Designing a nanobody against a PqqD family protein

Target, a PqqD family protein from a Nitrososphaerota archaeon: MSVGADYQLSAASSKVALSSRHVKVREEKRGTVIFDTLNEKVYTINETGASILKLLLSGNTLDGTARILAQDYNSDEAAVRSDVIQFVDELAARSLVDKVPAT

Starting nanobody, numbered sequentially along the chain: QVQLVESGGGLVQPGGRLRLSCAASGFAFFLSDIQWYRQSPGTERELVAAIRAGGGSTDYGDSVKGRFTISRDNAKTTVYLEMNSLKPEDTATYYCSAERFIRTYWGRGTQVTVSS

Structure prediction before any mutation:
Amino acid sequence: MSVGADYQLSAASSKVALSSRHVKVREEKRGTVIFDTLNEKVYTINETGASILKLLLSGNTLDGTARILAQDYNSDEAAVRSDVIQFVDELAARSLVDKVPAT
Amino acid sequence: QVQLVESGGGLVQPGGRLRLSCAASGFAFFLSDIQWYRQSPGTERELVAAIRAGGGSTDYGDSVKGRFTISRDNAKTTVYLEMNSLKPEDTATYYCSAERFIRTYWGRGTQVTVSS
């Protein structure tokens, strides 16, 4: 197993899971609300963030999510991937999701 | 570092036109909804126009519908507001805002003055 190249691919080929059972997700008409019931915090995300989260929680990797969204928006996949990674990092920084290996 | 920089404001006569620009950097622009708001002294900040991520749907405030057009250029990470048939009532500071997740980012605003 190589470390450098596999690390970069593994980060983008990761999946996402909610960090704990205390994190709840509720779809709204124009986005999604994330509840952290343990720390009593509420986060709102727009429709695009909700689409990213839905694809990730359905079992898509970050790469797969970026590919689907780039097609849907007719946009550059690399730019969409960068945005997906940043979004996931923002959620992880708040202990809402964890990156997990793909099976 | 997040930046939203508005430009294109100025003094214009009634019936005139202006094009405002909002140049964005330092955040996930492609996945962000962008809005234009305006505020006159002594009034509440009012939504003028909104454009969803990825060149998505647009919405307009009732007072500007049919006169203003919002658009976005993802390659330039810039949002525009074309303002036509300007009225004295459109005089305000115009703010660009961006939102996606957790945070709403605001620019400093650009002044539009419509006066004889």

All structures and effects here are computational, so each outcome comes from a prediction and not from an assay.

Variant 1. What do F101Y and I102Q in the binder's CDR3 do to the starting design, the first parent? Result: Predicted binding is reduced. Binder Phe101 lies against target Ile45, Phe87, Glu90, Leu91 and Arg94, whereas tyrosine loses Leu91 and Arg94. Gln102 keeps target Tyr43 but also lets go of Arg94. Added polarity may suit this partly hydrophobic patch poorly.

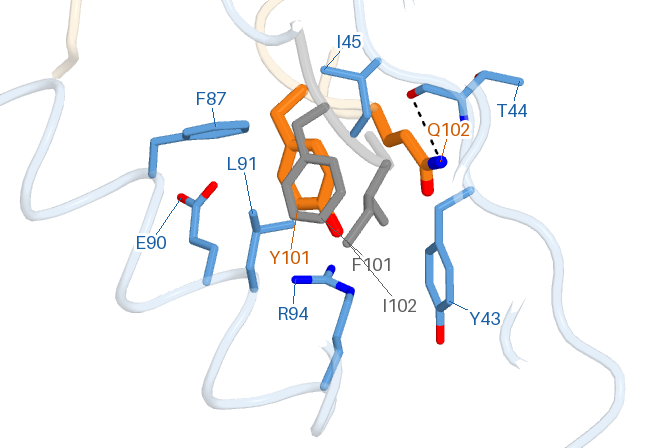
F101Y and I102Q near target Tyr43, Ile45, Phe87 and Arg94, with old side chains gray, new ones orange and target residues blue. These views use one predicted model apiece and draw its polar contacts as dashes; the text goes by what most predictions agree on, which may be fewer bonds.

Variant 2. How does L31N in CDR1 fare alongside F101W? Result: The variant scores below the parent. Binder Leu31 had rested on target Thr48, Ile52 and Asp83, with a backbone hydrogen bond to Asn46. The model cannot place the variant reliably, so lost hydrophobic contact and tryptophan's bulk are only possible causes.

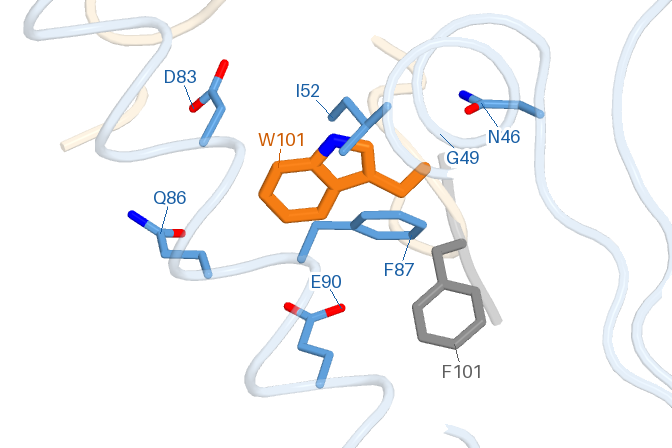
F101W with target Asn46, Ile52, Phe87 and Glu90.

Variant 3. What follows from F30Y and L31R, both in CDR1? Result: The predicted loss is large. In the parent, binder Phe30 touches target Ala79 and Asp83. No dependable pose emerges for the variant, though arginine may be ill suited to the leucine's place beside target Ile52.

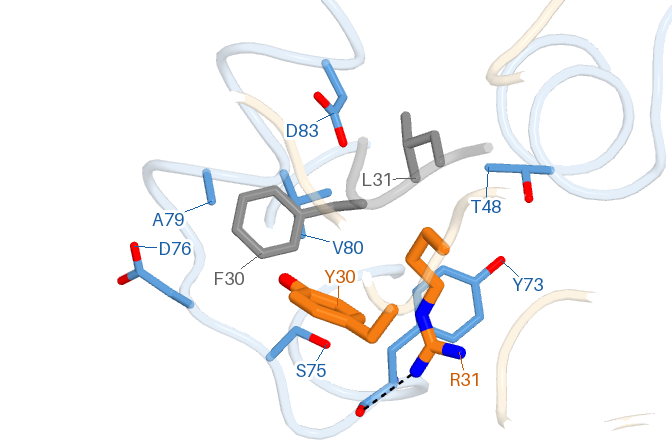
F30Y and L31R with target Thr48, Tyr73, Ala79 and Asp83.

Variant 4. Do F27N and A28L, earlier in CDR1, make a difference? Result: Predicted binding is essentially unchanged, and the parent stays. Binder Phe27 only grazes target Gln86, and asparagine only grazes Ala79. Binder Ala28 sits against target Asp83, while the larger leucine just brushes Asp83 and Gln86.

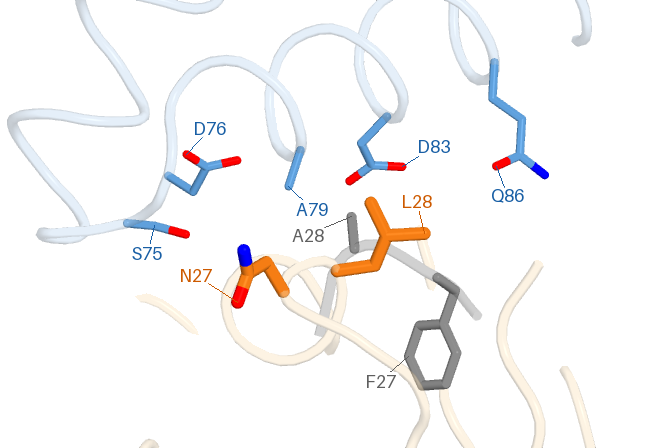
F27N and A28L near target Ala79, Asp83 and Gln86, with the old binder overlaid on the new pose.

Variant 5. What happens when F29Y in CDR1 joins F101I? Result: The variant is less likely to bind, by the model, and its pose is uncertain. Binder Phe29 hardly meets target Asp83, so losing the broad contact of the Phe101 ring is the more plausible cause, although it is not tested alone.

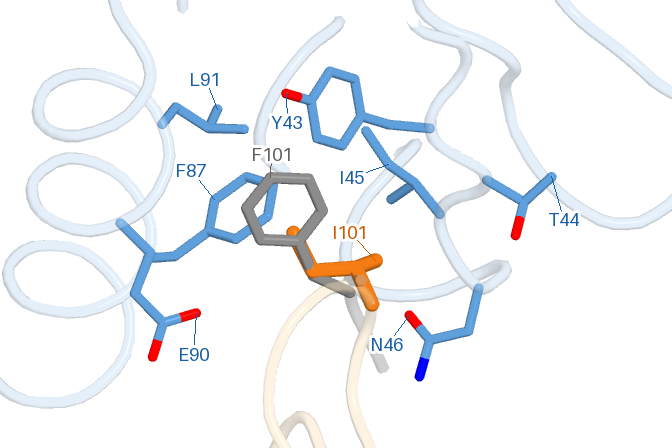
F101I with target Ile45, Phe87, Glu90 and Leu91.

Variant 6. What is the effect of L31W with R52T in CDR2? Result: A weaker binder is expected. Trp31 reaches target Leu69 and Val80 and hydrogen-bonds to Asp83, but the pose moves, and binder Arg100 swaps its salt bridge from target Glu90 to Asp83. Thr52 gives up the arginine's salt bridge to target Glu47. These disturbances may outweigh the tryptophan's new contacts.

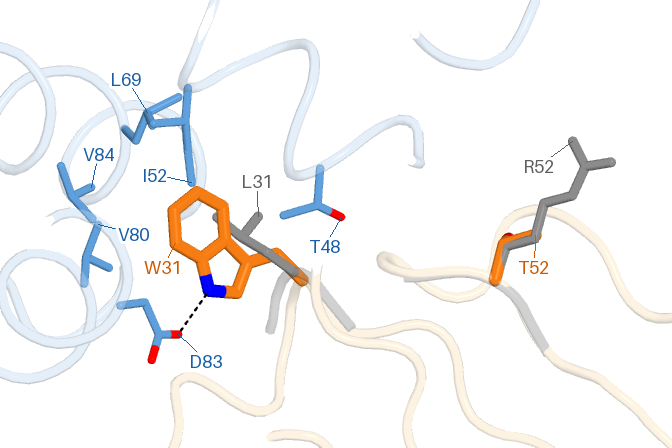
L31W and R52T, with target Thr48, Ile52, Leu69, Val80 and Asp83 drawn and the old binder overlaid on the new pose.

Variant 7. How do R100H and F101H in CDR3 compare with the parent? Result: The predicted gain is large, and this becomes the parent. The pose shifts, and binder His100 hydrogen-bonds to target Asp83. His101 takes over Arg100's backbone pairing with target Asn46, nestles among Thr48, Gly49, Ile52 and Phe87, and hydrogen-bonds to Asp83 and the Gly49 backbone. A compact ring that can both donate and accept hydrogen bonds seems to suit this mixed site. Binder Ile102 now covers target Ile45 and Phe87, and Arg103 inherits the salt bridge to Glu90. The credit belongs to the pair.

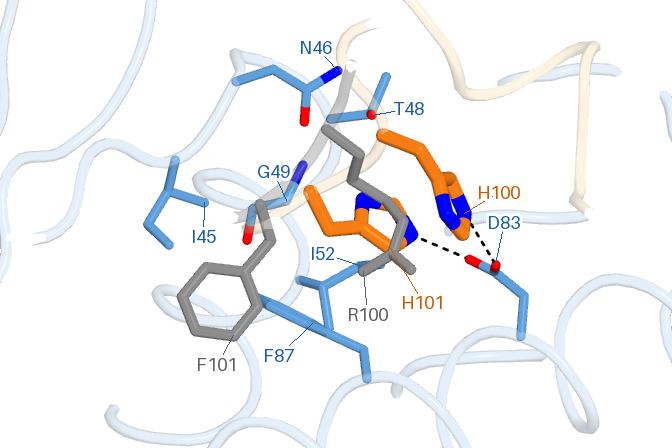
R100H and F101H with target Asn46, Thr48, Gly49, Ile52, Asp83 and Phe87.

Variant 8. What do D33E in CDR1 and R103M in CDR3 bring? Result: The variant scores far below the new parent and has no trustworthy pose. Binder Asp33 had hydrogen-bonded to target Asn46, and glutamate may be too long to do so. Uncharged methionine cannot replace Arg103's salt bridge to target Glu90.

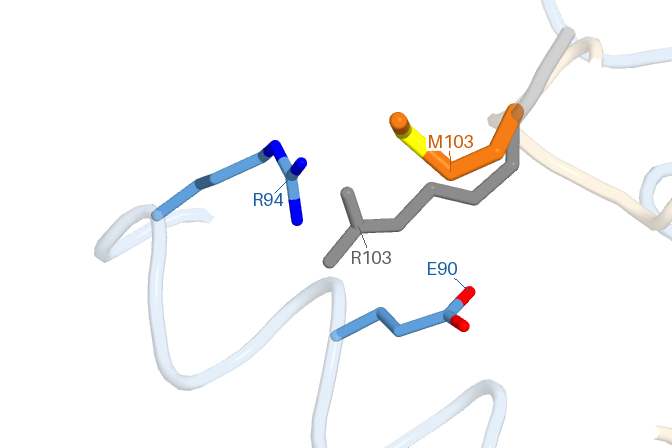
R103M with target Glu90 and Arg94.

Variant 9. How does D33Y behave with A53L in CDR2? Result: Predicted binding is greatly reduced. In the parent, binder Asp33 bonds to target Asn46 and Ala53 skims Thr48. Both replacements are bulkier and might crowd this area, but the pose is too uncertain to tell.

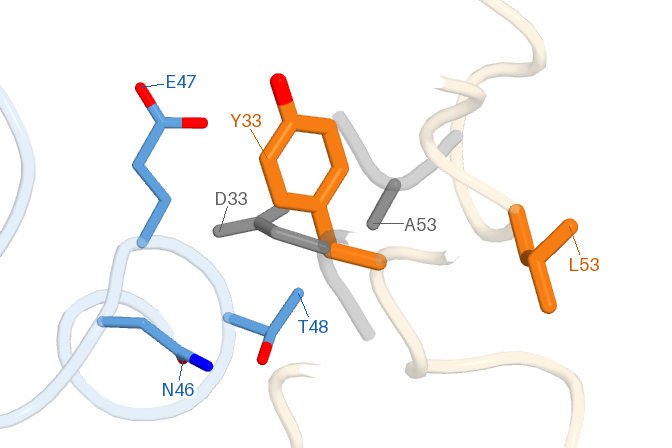
D33Y and A53L with target Asn46, Glu47 and Thr48.

Variant 10. What comes of D33P with R103T? Result: A much weaker binder is expected. Pro33 cannot make the aspartate's hydrogen bond to target Asn46, and binder Leu31 loses its hold on Asn46 and its packing on Thr48. Thr103 hydrogen-bonds to target Glu90 and Arg94 in place of the salt bridge. New contacts from binder His100 apparently do not compensate.

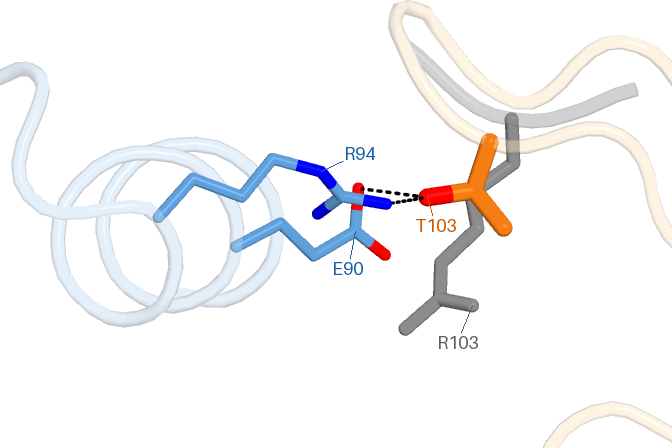
R103T with target Glu90 and Arg94.

Variant 11. Where do S57A in CDR2 and H100P leave the design? Result: It is far less likely to bind, by the model. Binder Ser57 had only faint contact with target Arg30, and alanine has nothing steady. Pro100 drops the hydrogen bond to target Asp83, while binder Leu31 and His101 each lose a backbone bond to Asn46. Proline's rigidity may distort the loop.

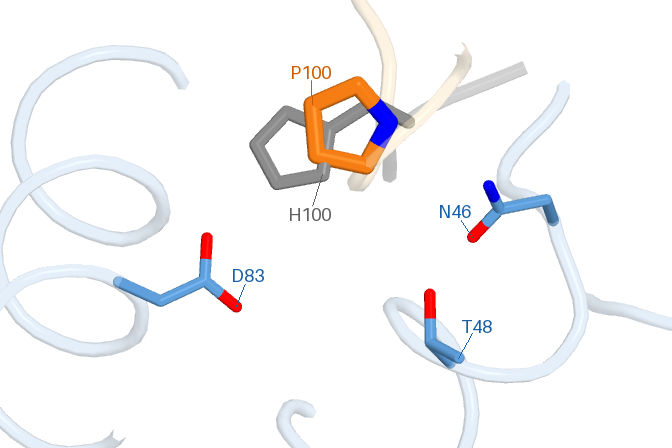
H100P with target Asn46, Thr48 and Asp83.

Variant 12. What do H101R and R103N do in CDR3? Result: They bring a large predicted loss. Binder Arg101 keeps the backbone bonds to target Asn46 and forms salt bridges with Asp83 and Glu90, but abandons Thr48, Gly49 and Ile52. Asn103 bonds to target Arg94 instead of Glu90. The new charge pairs seem a poor trade for histidine's close fit and Arg103's bridge.

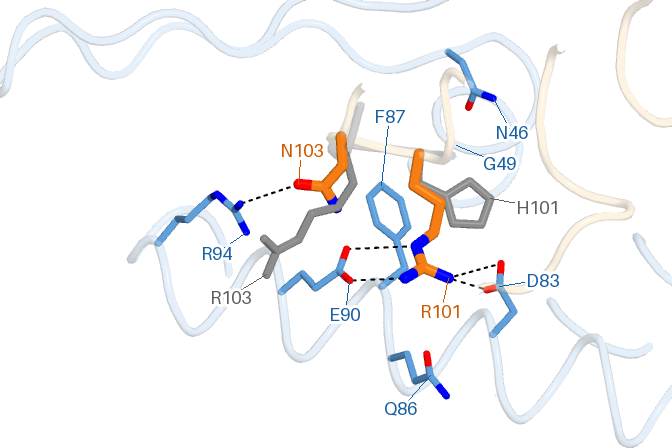
H101R and R103N with target Asn46, Gly49, Asp83, Glu90 and Arg94.

Variant 13. How does CDR1 respond to L31S and D33S? Result: Predicted binding is sharply reduced. In this parent, binder Leu31 lies against target Thr48, Tyr73 and Asp83. Serine hydrogen-bonds to Asp83 but loses Tyr73 and the backbone bond to Thr48. Binder Ser33 scarcely reaches target Asn46. Both serines may be too short for the roles they inherit.

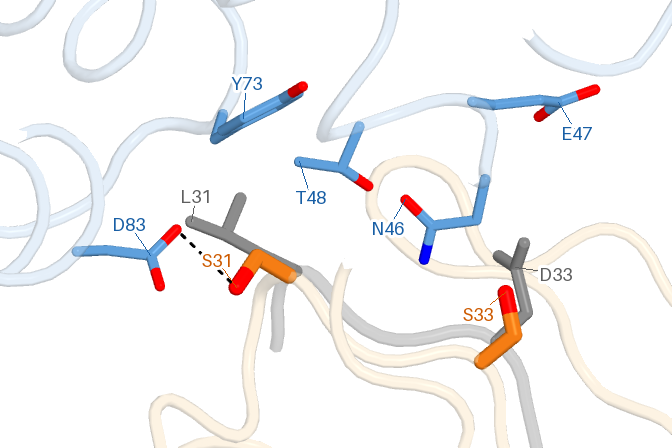
L31S and D33S with target Asn46, Thr48, Tyr73 and Asp83.

Variant 14. What about L31K together with A53Y? Result: This variant scores well below the parent, with no reliable pose. Lysine puts a charge where binder Leu31 meets target Thr48 and Tyr73, and tyrosine adds bulk where Ala53 brushes Thr48. Either could be responsible.

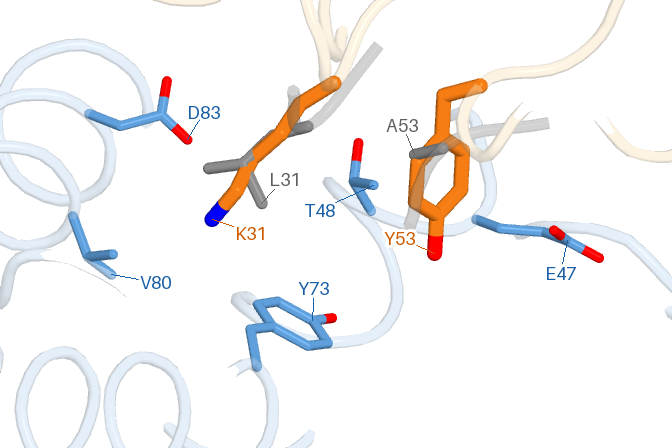
L31K and A53Y with target Glu47, Thr48, Tyr73 and Asp83.

Variant 15. How do F30L and H101D fare? Result: The model expects a far weaker binder and settles on no pose. Binder Phe30 had rested on target Ser75 and Val80. Aspartate removes the His101 ring and would bring negative charge near target Asp83, so repulsion is a plausible cause.

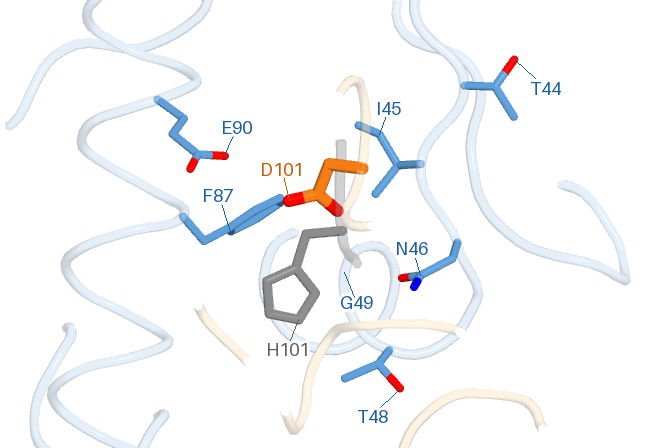
H101D with target Asn46, Thr48, Gly49, Phe87 and Glu90.

Variant 16. What happens when A28L is paired with F30R? Result: Predicted binding is improved, and both mutations are carried forward. Binder Leu28 extends alanine's contact with target Asp83 to Ala79 and Val80, while binder Arg30 keeps target Ser75 and releases Val80. Leucine seems to take over this nonpolar helix surface. A28L brought no gain in variant 4, so any benefit may depend on the shifted pose or the partner mutation.

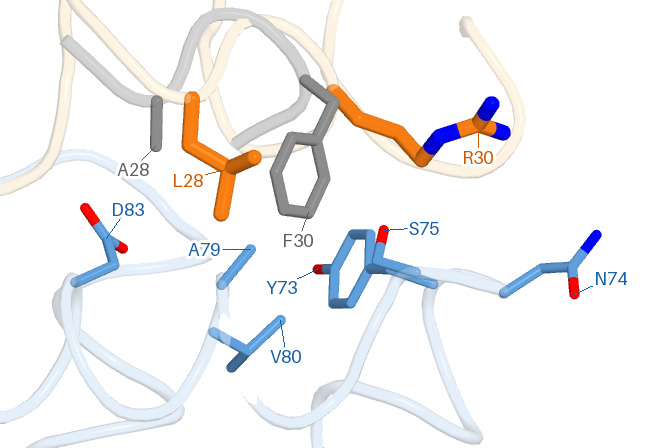
A28L and F30R with target Ser75, Ala79, Val80 and Asp83.

Variant 17. What do R52Y in CDR2 and E99F in CDR3 contribute? Result: The variant scores above the parent and replaces it. Binder Arg52 had been making little contact with target Glu47. Tyrosine instead lies against target Arg30, which also gains a hydrogen bond from binder Ser57. Phe99 keeps the glutamate's backbone bond to target Asn46 and adds packing on Thr44, Ile45 and Asn46. Both rings offer flat surfaces for contact, and either may help.

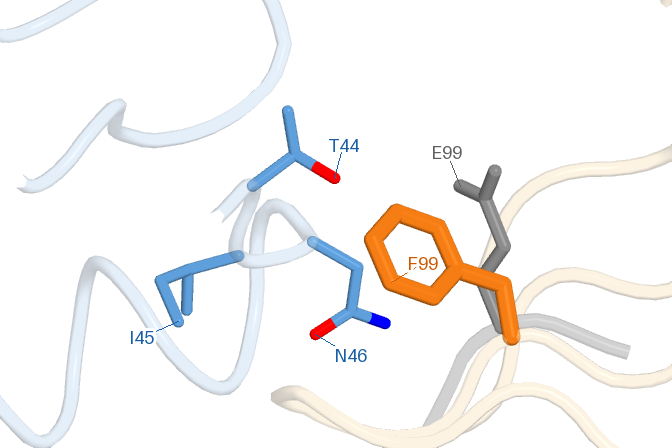
E99F with target Thr44, Ile45 and Asn46.

Variant 18. How does D33E fare with G54S in CDR2? Result: There is a predicted loss. Binder Gly54 only skims target Tyr73, whereas serine presses against it and hydrogen-bonds to Glu47. However, binder Glu33 nearly loses the contact that aspartate makes with target Asn46. That loss, or giving up glycine's flexibility, may outweigh the new bond.

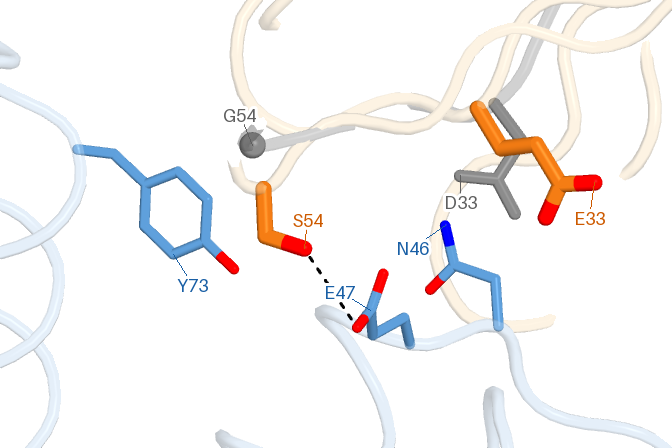
D33E and G54S with target Asn46, Glu47 and Tyr73.

The best design is variant 17, which carries A28L, F30R, R52Y, E99F, R100H and F101H. It scores far above the start, and its interface is predicted with confidence.

Final sequence: QVQLVESGGGLVQPGGRLRLSCAASGFLFRLSDIQWYRQSPGTERELVAAIYAGGGSTDYGDSVKGRFTISRDNAKTTVYLEMNSLKPEDTATYYCSAFHHIRTYWGRGTQVTVSS

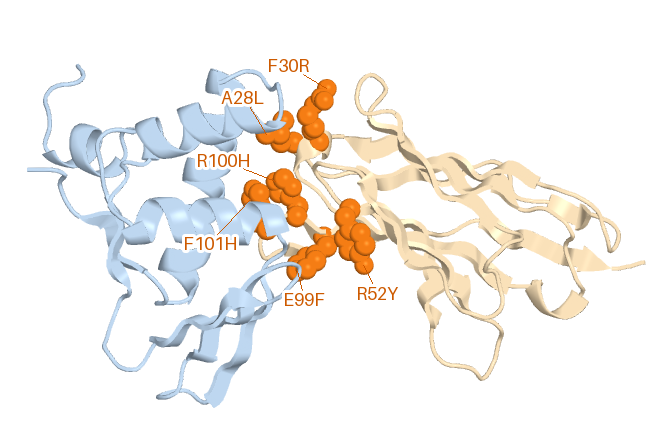
The final complex, with the target pale blue, the binder pale orange and side chains that differ from the start shown as orange spheres.

What does this target want from a binder? Mutations always come in pairs here, so preferences at individual positions are inferences. The predictions favor backbone hydrogen bonds to target Asn46 from binder positions 31, 99 and 101. They favor histidines at 100 and 101, both bonding to target Asp83, with the latter fitted among Thr48, Gly49, Ile52 and Phe87.

Around this center, they favor medium-sized hydrophobic side chains: binder Leu28 on target Ala79 and Val80, Leu31 on Thr48 and Tyr73, and Ile102 on Tyr43, Ile45 and Phe87. Aromatic rings suit binder position 99, along target Thr44 to Asn46, and position 52, against target Arg30. The short binder Asp33 is preferred beside target Asn46, as is the positive Arg103 opposite Glu90. Binder position 30 accepts arginine, which finally rests on target Tyr73.

The predictions discourage replacing binder Leu31, Asp33 or Arg103, since every variant that does so scores below its parent. They also weigh against proline at 100, arginine or aspartate at 101, and bulk at 53. A new hydrogen bond or salt bridge does not ensure a predicted gain when existing contacts are given up with it.